The starting design is a 65-residue minibinder directed at a DUF3168 domain-containing protein from Caulobacteraceae.

Target sequence: MNSTATIFARLAAVAPSLATWNNAPAIFNEAAPDDFLSQEPKPSKPFLIIAVPTRDEALETFTETGRLIVQDVRGYQRRTGSAAGLEALMRQVRDLFHNRPGDLVITGGKCDVARVTGPVQSPTTDEAYTGRRVTIRLDLVNT

Starting binder: GEPYIFSPEEKKEMLAILREYRDLMKENGIVISEEKIIKGVDKAEELYNLYPPYFLALIAKWLNQ

The two are predicted to dock like this:
Amino acid sequence: MNSTATIFARLAAVAPSLATWNNAPAIFNEAAPDDFLSQEPKPSKPFLIIAVPTRDEALETFTETGRLIVQDVRGYQRRTGSAAGLEALMRQVRDLFHNRPGDLVITGGKCDVARVTGPVQSPTTDEAYTGRRVTIRLDLVNT
Amino acid sequence: GEPYIFSPEEKKEMLAILREYRDLMKENGIVISEEKIIKGVDKAEELYNLYPPYFLALIAKWLNQ
Repeated sequence: MNSTATIFARLAAVAPSLATWNNAPAIFNEAAPDDFLSQEPKPSKPFLIIAVPTRDEALETFTETGRLIVQDVRGYQRRTGSAAGLEALMRQVRDLFHNRPGDLVITGGKCDVARVTGPVQSPTTDEAYTGRRVTIRLDLVNT
Repeated sequence: GEPYIFSPEEKKEMLAILREYRDLMKENGIVISEEKIIKGVDKAEELYNLYPPYFLALIAKWLNQ
């Protein structure tokens, strides 16, 4: 069960709100590529980072086995004086997952719990960008 | 070292993921053929071995060529 790939596929639903990278939605695992970040002109739309899971633990009950996953999705946008578009995007990202475990495609299993917190501020190393993050908890159960 | 080979179950999972991506991209007006999706599973395995952190974004790039 690959939480990163499952999250990646679902995020295609917000592709019209995202910048593009070589005609694909700007959705990246871990970090954005240098050739995306160095594009000219700079994209006005945000991009998304799927962080490495901060928790990936065995989930074992009397009746079930699986994985407990905690994983951030981070959105970044160039500062323009307003983060309203980024905030709206990140609420859409939250709504894709929050209380929607049945929407996730899990081969060899199912998602029992999908909970999201945020969006909240996400730190940046580049002052030209502002960031928000949501934190997604998934209880994935083998079937 | 030795290349990582997707198991049959991992290939099935990747195929389901790429089909969901295709369906969502179609809602956004971008069509990706089933033939390309099927080839995309092998491409995903290749890219995972070359660029593990970036392979999903690189698959998306490849699918949209």

All structures and effects here are computed, so each verdict rests on a prediction rather than an assay.

The binder presents two helices. Helix 1 lies along a helical stretch of the target, with Ile17, Tyr21, Leu24 and Met25 covering a surface that includes target Ala5, Phe8 and Ala12. Binder Glu13 and Asn28 hydrogen-bond to the target backbone, and Glu20 forms a salt bridge with target Arg10. Helix 3 sets Leu56 against target Phe8, and Ala57, Leu58 and Lys61 against target Trp21.

Each mutant is compared with the parent sequence, the best design so far, which changes only when a mutant improves on it.

## Mutant 1: position 64

If glutamate is introduced in place of Asn64, binding is predicted to weaken. The asparagine rests against target loop residues Asn23 and Ala24, whereas glutamate only grazes them. A short, neutral amide may fit this loop better than a longer, charged side chain.

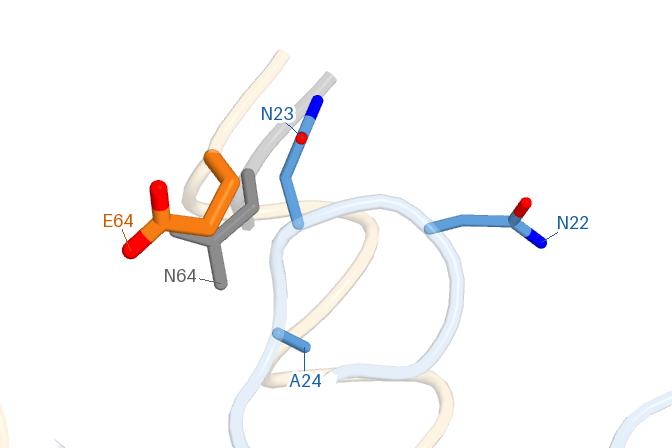
Glutamate (orange) in place of Asn64 (gray), with target Asn22, Asn23 and Ala24 (blue). Only one of the repeated predictions is pictured each time, with dashes for its possible hydrogen bonds; the text goes by what most predictions agree on, which may be fewer bonds.

## Mutant 2: position 9

The form with threonine in place of Glu9 is expected to grip the target about as tightly as the parent sequence. Neither side chain makes a lasting contact, which probably explains the tolerance, although binder Glu20 gains packing against target Arg10.

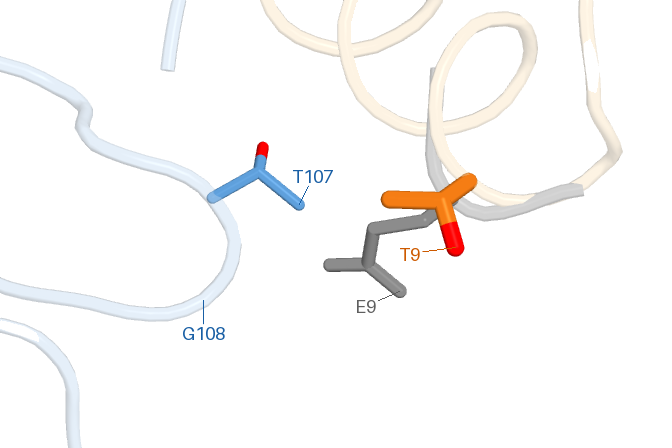
Threonine in place of Glu9, with target Thr107 and Gly108.

## Mutant 3: position 20

Glutamine in place of Glu20 leaves the modelled binder about as sticky as before. Both residues lie against target Ala9 and Val105. Glutamine gives up the salt bridge to target Arg10 but hydrogen-bonds to the backbone of target Asp103, which may compensate.

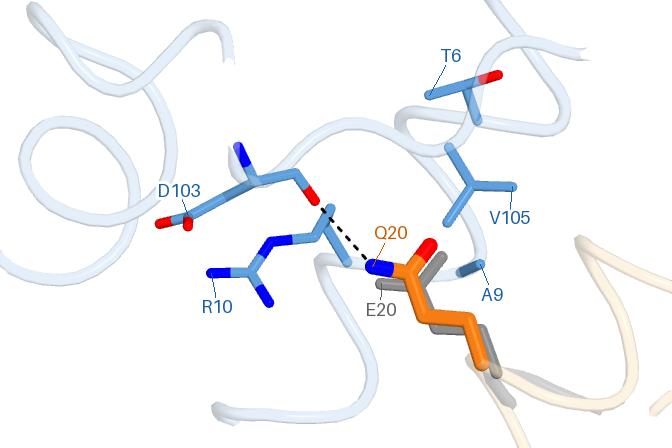
Glutamine in place of Glu20, with target Ala9, Arg10, Asp103 and Val105.

## Mutant 4: position 24

Between the parent sequence and the mutant with tyrosine in place of Leu24, the better predicted binder is the parent, by far. Leucine nestles against target Arg10 and Ala12, while the mutant cannot be placed reliably. The ring may be too bulky to fit against the target helix.

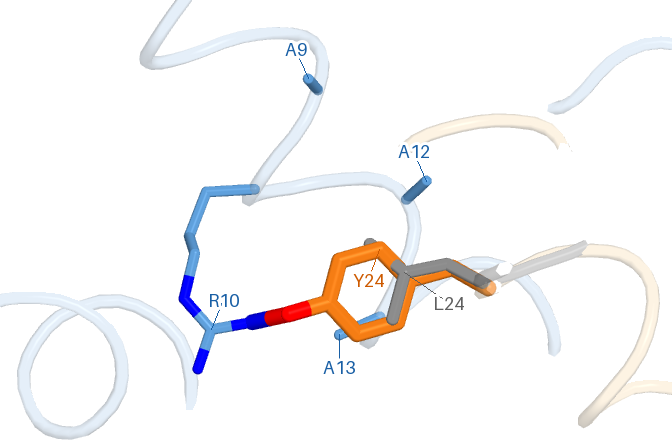
Tyrosine in place of Leu24, with target Ala9, Arg10, Ala12 and Ala13.

## Mutant 5: position 60

The binder carrying tyrosine in place of Ala60 falls far short of the parent sequence in predicted binding. Alanine just brushes target Phe8 and Ala24, and the mutant has no dependable bound structure. Light contact, it seems, need not mean room for a large ring.

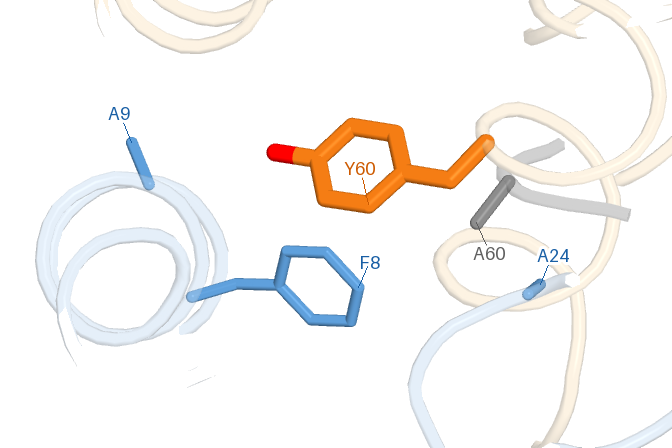
Tyrosine in place of Ala60, with target Phe8, Ala9 and Ala24.

## Mutant 6: position 12

If serine is introduced in place of Lys12, predicted binding stays about the same. Lysine leans on target Thr107, which the shorter serine hardly reaches, so this contact appears to contribute little.

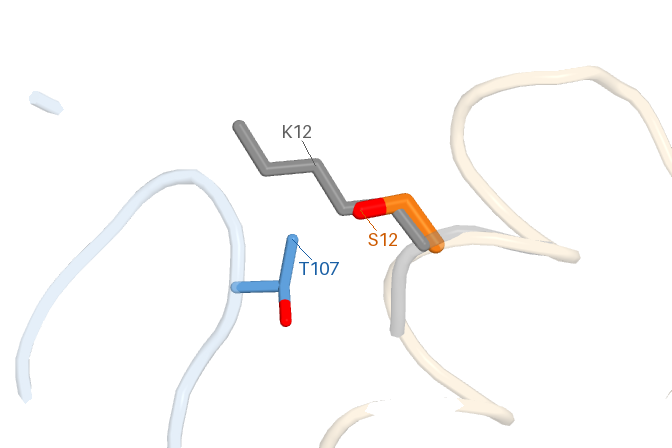
Serine in place of Lys12, with target Thr107.

## Mutant 7: positions 28 and 60

The form with threonine in place of Asn28 and glutamate in place of Ala60 is predicted to grip far less tightly. In the parent, Asn28 hydrogen-bonds to the backbone of target Ala12 and touches target Pro16. The mutant's placement is uncertain. Threonine may miss that bond, or glutamate may bring a charge too near target Phe8, but the two effects cannot be separated.

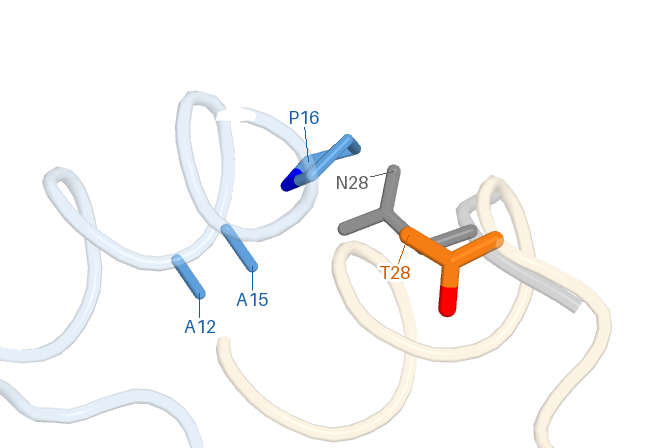
Threonine in place of Asn28, laid onto the parent's pose, with target Ala12, Ala15 and Pro16.

## Mutant 8: position 61

Glycine in place of Lys61 renders the modelled binder far stickier, and this mutant becomes the parent sequence. Lysine lies against target Trp21 and Asn22, whereas glycine only skims target Asn22 through Ala24. Binder Asn64 gains a hydrogen bond to the backbone of target Asn23, and binder Glu20 and Met25 gain packing. Meanwhile, binder Tyr21 leaves target Phe8, and the backbone of binder Pro53 loses its bond to target Asn29. Lysine's length or charge may have kept the loop from settling against the binder.

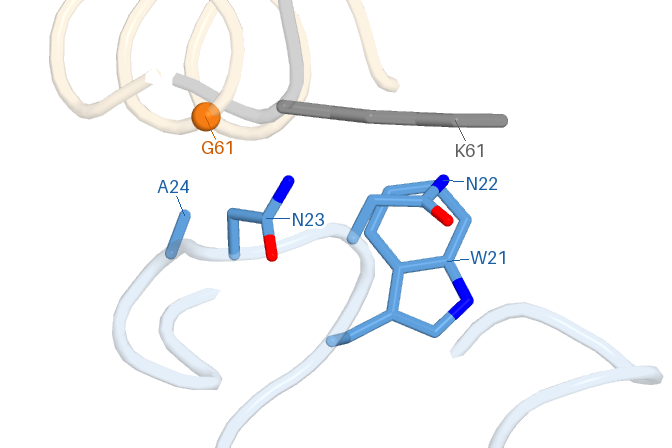
Glycine in place of Lys61, with target Trp21 through Ala24.

## Mutant 9: position 53

Between the parent sequence and the mutant with lysine in place of Pro53, the better predicted binder is the mutant, which is carried forward. Proline scarcely meets target Asn29, but lysine rests against target Glu30, and binder Tyr54 gains a hydrogen bond to the backbone of target Ala31. Greater reach and complementary charge plausibly help, although no salt bridge appears.

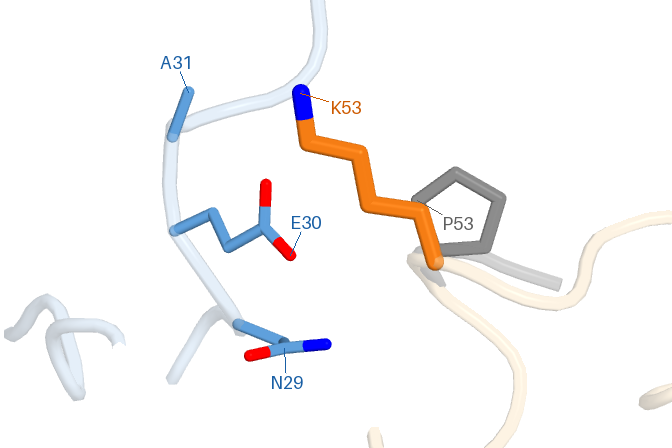
Lysine in place of Pro53, with target Asn29, Glu30 and Ala31.

## Mutant 10: positions 24 and 28

The binder carrying isoleucine in place of Leu24 and glutamine in place of Asn28 outperforms the parent sequence in predicted binding, and both mutations are kept. Isoleucine retains target Ala12 and trades target Arg10 for Ala13, a nonpolar match. Glutamine preserves the bond to the target's Ala12 backbone and the contact with its Pro16. Binder Lys53 gains packing against target Asn29, while some recently acquired contacts lapse. Neither mutation can be credited alone.

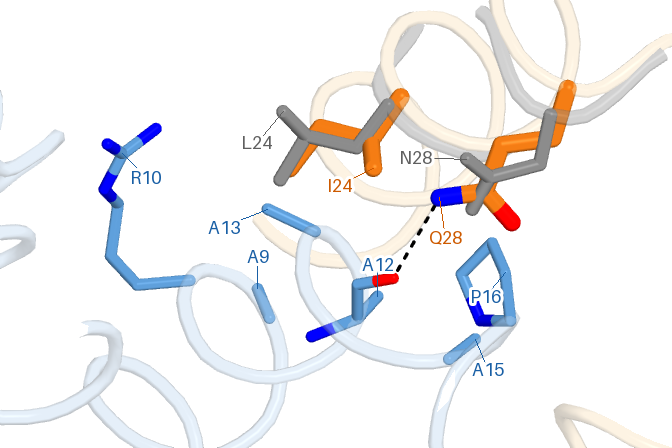
Isoleucine in place of Leu24 and glutamine in place of Asn28, with target Arg10, Ala12, Ala13 and Pro16.

## Mutant 11: positions 13 and 56

If valine is introduced in place of Glu13 and isoleucine in place of Leu56, predicted binding weakens sharply. Valine keeps target Thr107 but loses glutamate's contacts with target Met1 and Asn2, including the backbone hydrogen bond. Isoleucine, like leucine, meets target Ala5 and Phe8. Position 13 is thus the likelier cause, though a cost at position 56 cannot be excluded.

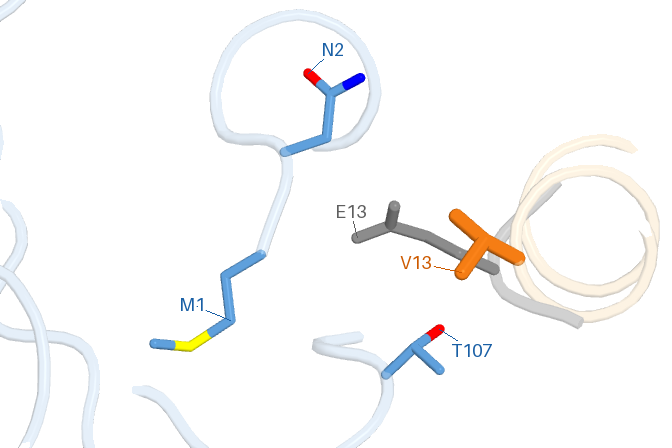
Valine in place of Glu13, with target Met1, Asn2 and Thr107.

## Mutant 12: position 55

The form with tyrosine in place of Phe55 is expected to grip about as tightly as the parent sequence. Phenylalanine has no consistent partner, while tyrosine hydrogen-bonds to target Asn2. Such a bond may gain little if it merely replaces bonds to water.

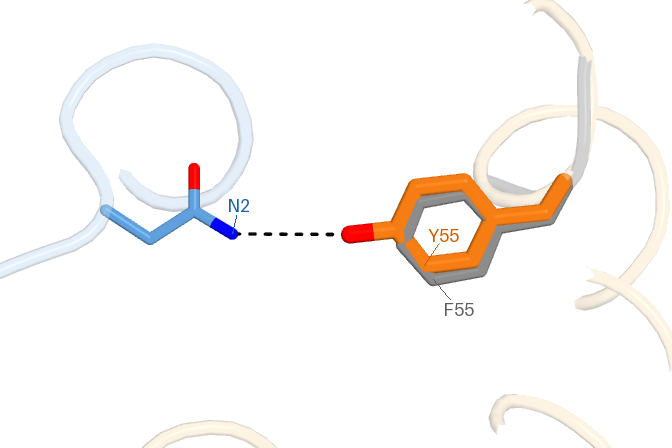
Tyrosine in place of Phe55, with target Asn2.

## Mutant 13: position 54

Leucine in place of Tyr54 makes the modelled binder neither appreciably more nor less sticky. Tyrosine covers target Ala32 and Pro33, and leucine keeps only the proline. A smaller hydrophobic contact apparently suffices.

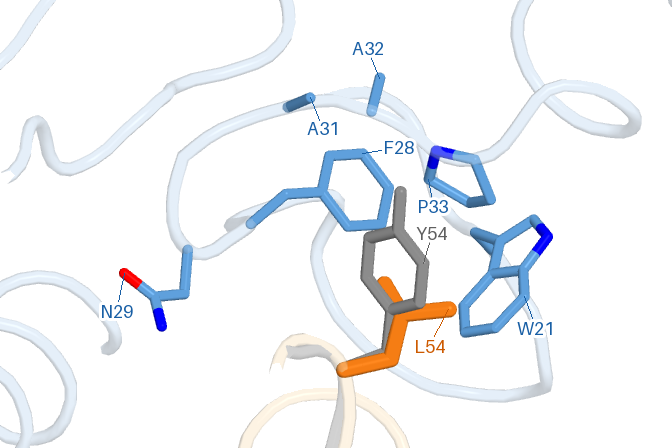
Leucine in place of Tyr54, with target Trp21, Phe28, Ala32 and Pro33.

## Mutant 14: position 61

Between the parent sequence and the mutant with isoleucine in place of Gly61, neither is predicted to bind clearly better, so glycine stays. Isoleucine turns glycine's glancing contact into packing against target Trp21, Asn22 and Ala24. Since a sizeable side chain fits, the earlier gain probably owes more to removing lysine than to glycine's small size.

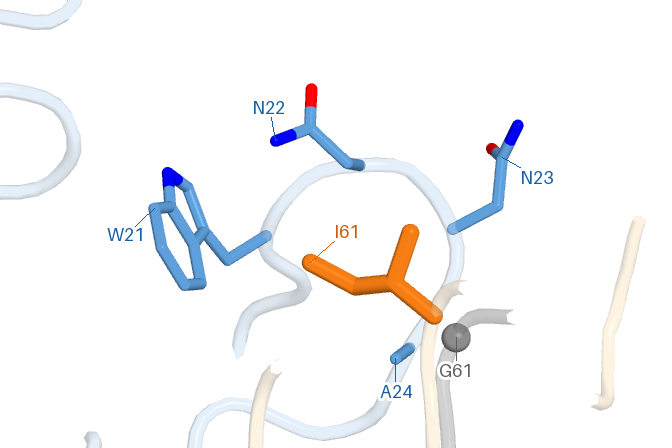
Isoleucine in place of Gly61, with target Trp21 through Ala24.

## Mutant 15: positions 9 and 60

The binder carrying asparagine in place of Glu9 and lysine in place of Ala60 greatly underperforms the parent sequence in predicted binding. In the parent, Glu9 only brushes target Thr107, while Ala60 now sits against target Phe8. No reliable complex emerges for the mutant. Lysine is the stronger suspect, because position 9 tolerates threonine and every mutant that enlarges position 60 fares poorly.

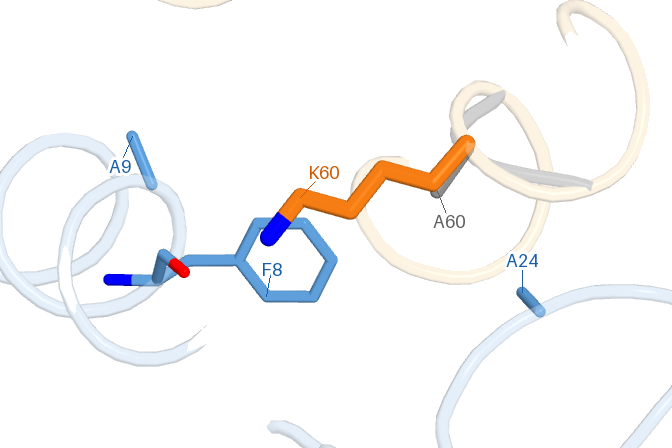
Lysine in place of Ala60, laid onto the parent's pose, with target Phe8, Ala9 and Ala24.

## Mutant 16: position 56

If tyrosine is introduced in place of Leu56, binding is predicted to weaken. Tyrosine keeps leucine's contacts with target Ala5 and Phe8 and adds a hydrogen bond to target Asn2. Binder Lys53 loses target Asn29, but that also happens without penalty in mutant 13. The contacts do not explain this result.

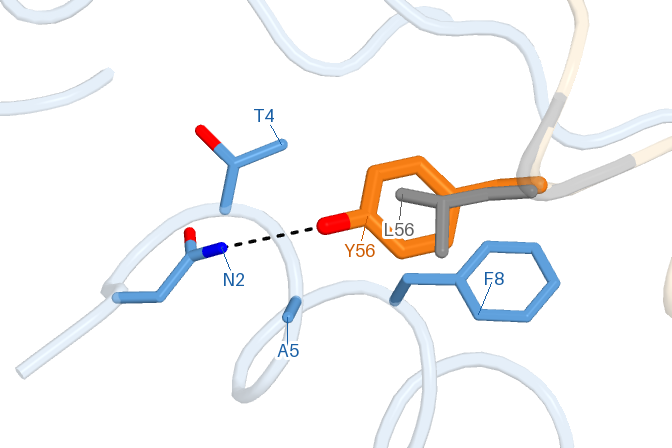
Tyrosine in place of Leu56, with target Asn2, Thr4, Ala5 and Phe8.

## What the target asks of a binder

The best design is mutant 10, which carries Ile24, Gln28, Lys53 and Gly61 and is predicted to bind far better than the start.

Its sequence: GEPYIFSPEEKKEMLAILREYRDIMKEQGIVISEEKIIKGVDKAEELYNLYPKYFLALIAGWLNQ

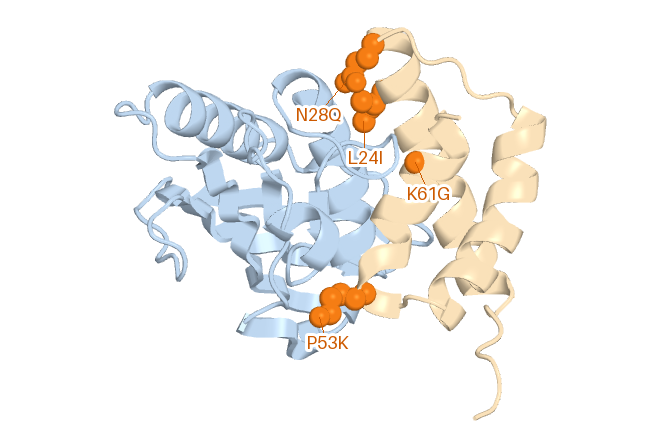
The whole final complex, with the target pale blue, the binder pale orange and side chains that differ from the start as orange spheres.

On binder helix 1, the predictions favor hydrophobic side chains at positions 17, 21, 24 and 25 against the target's alanine-rich helix, with an aliphatic residue rather than tyrosine at 24. They also favor polar partners for the target backbone on either side: glutamate at 13 and an amide at 28. Position 20 accepts glutamate or glutamine.

On helix 3, they favor lysine at 53 beside target Glu30, leucine at 56 and alanine at 60 against target Phe8, and asparagine at 64 beside target Asn23. Binder Ala57 and Leu58 cover target Trp21, though neither is varied. Binder positions 9, 12, 54 and 55 tolerate the single mutations tried. The choices to avoid, by these predictions, are tyrosine at 56, bulky or charged side chains at 60, lysine at 61, where glycine or isoleucine serves, and glutamate at 64.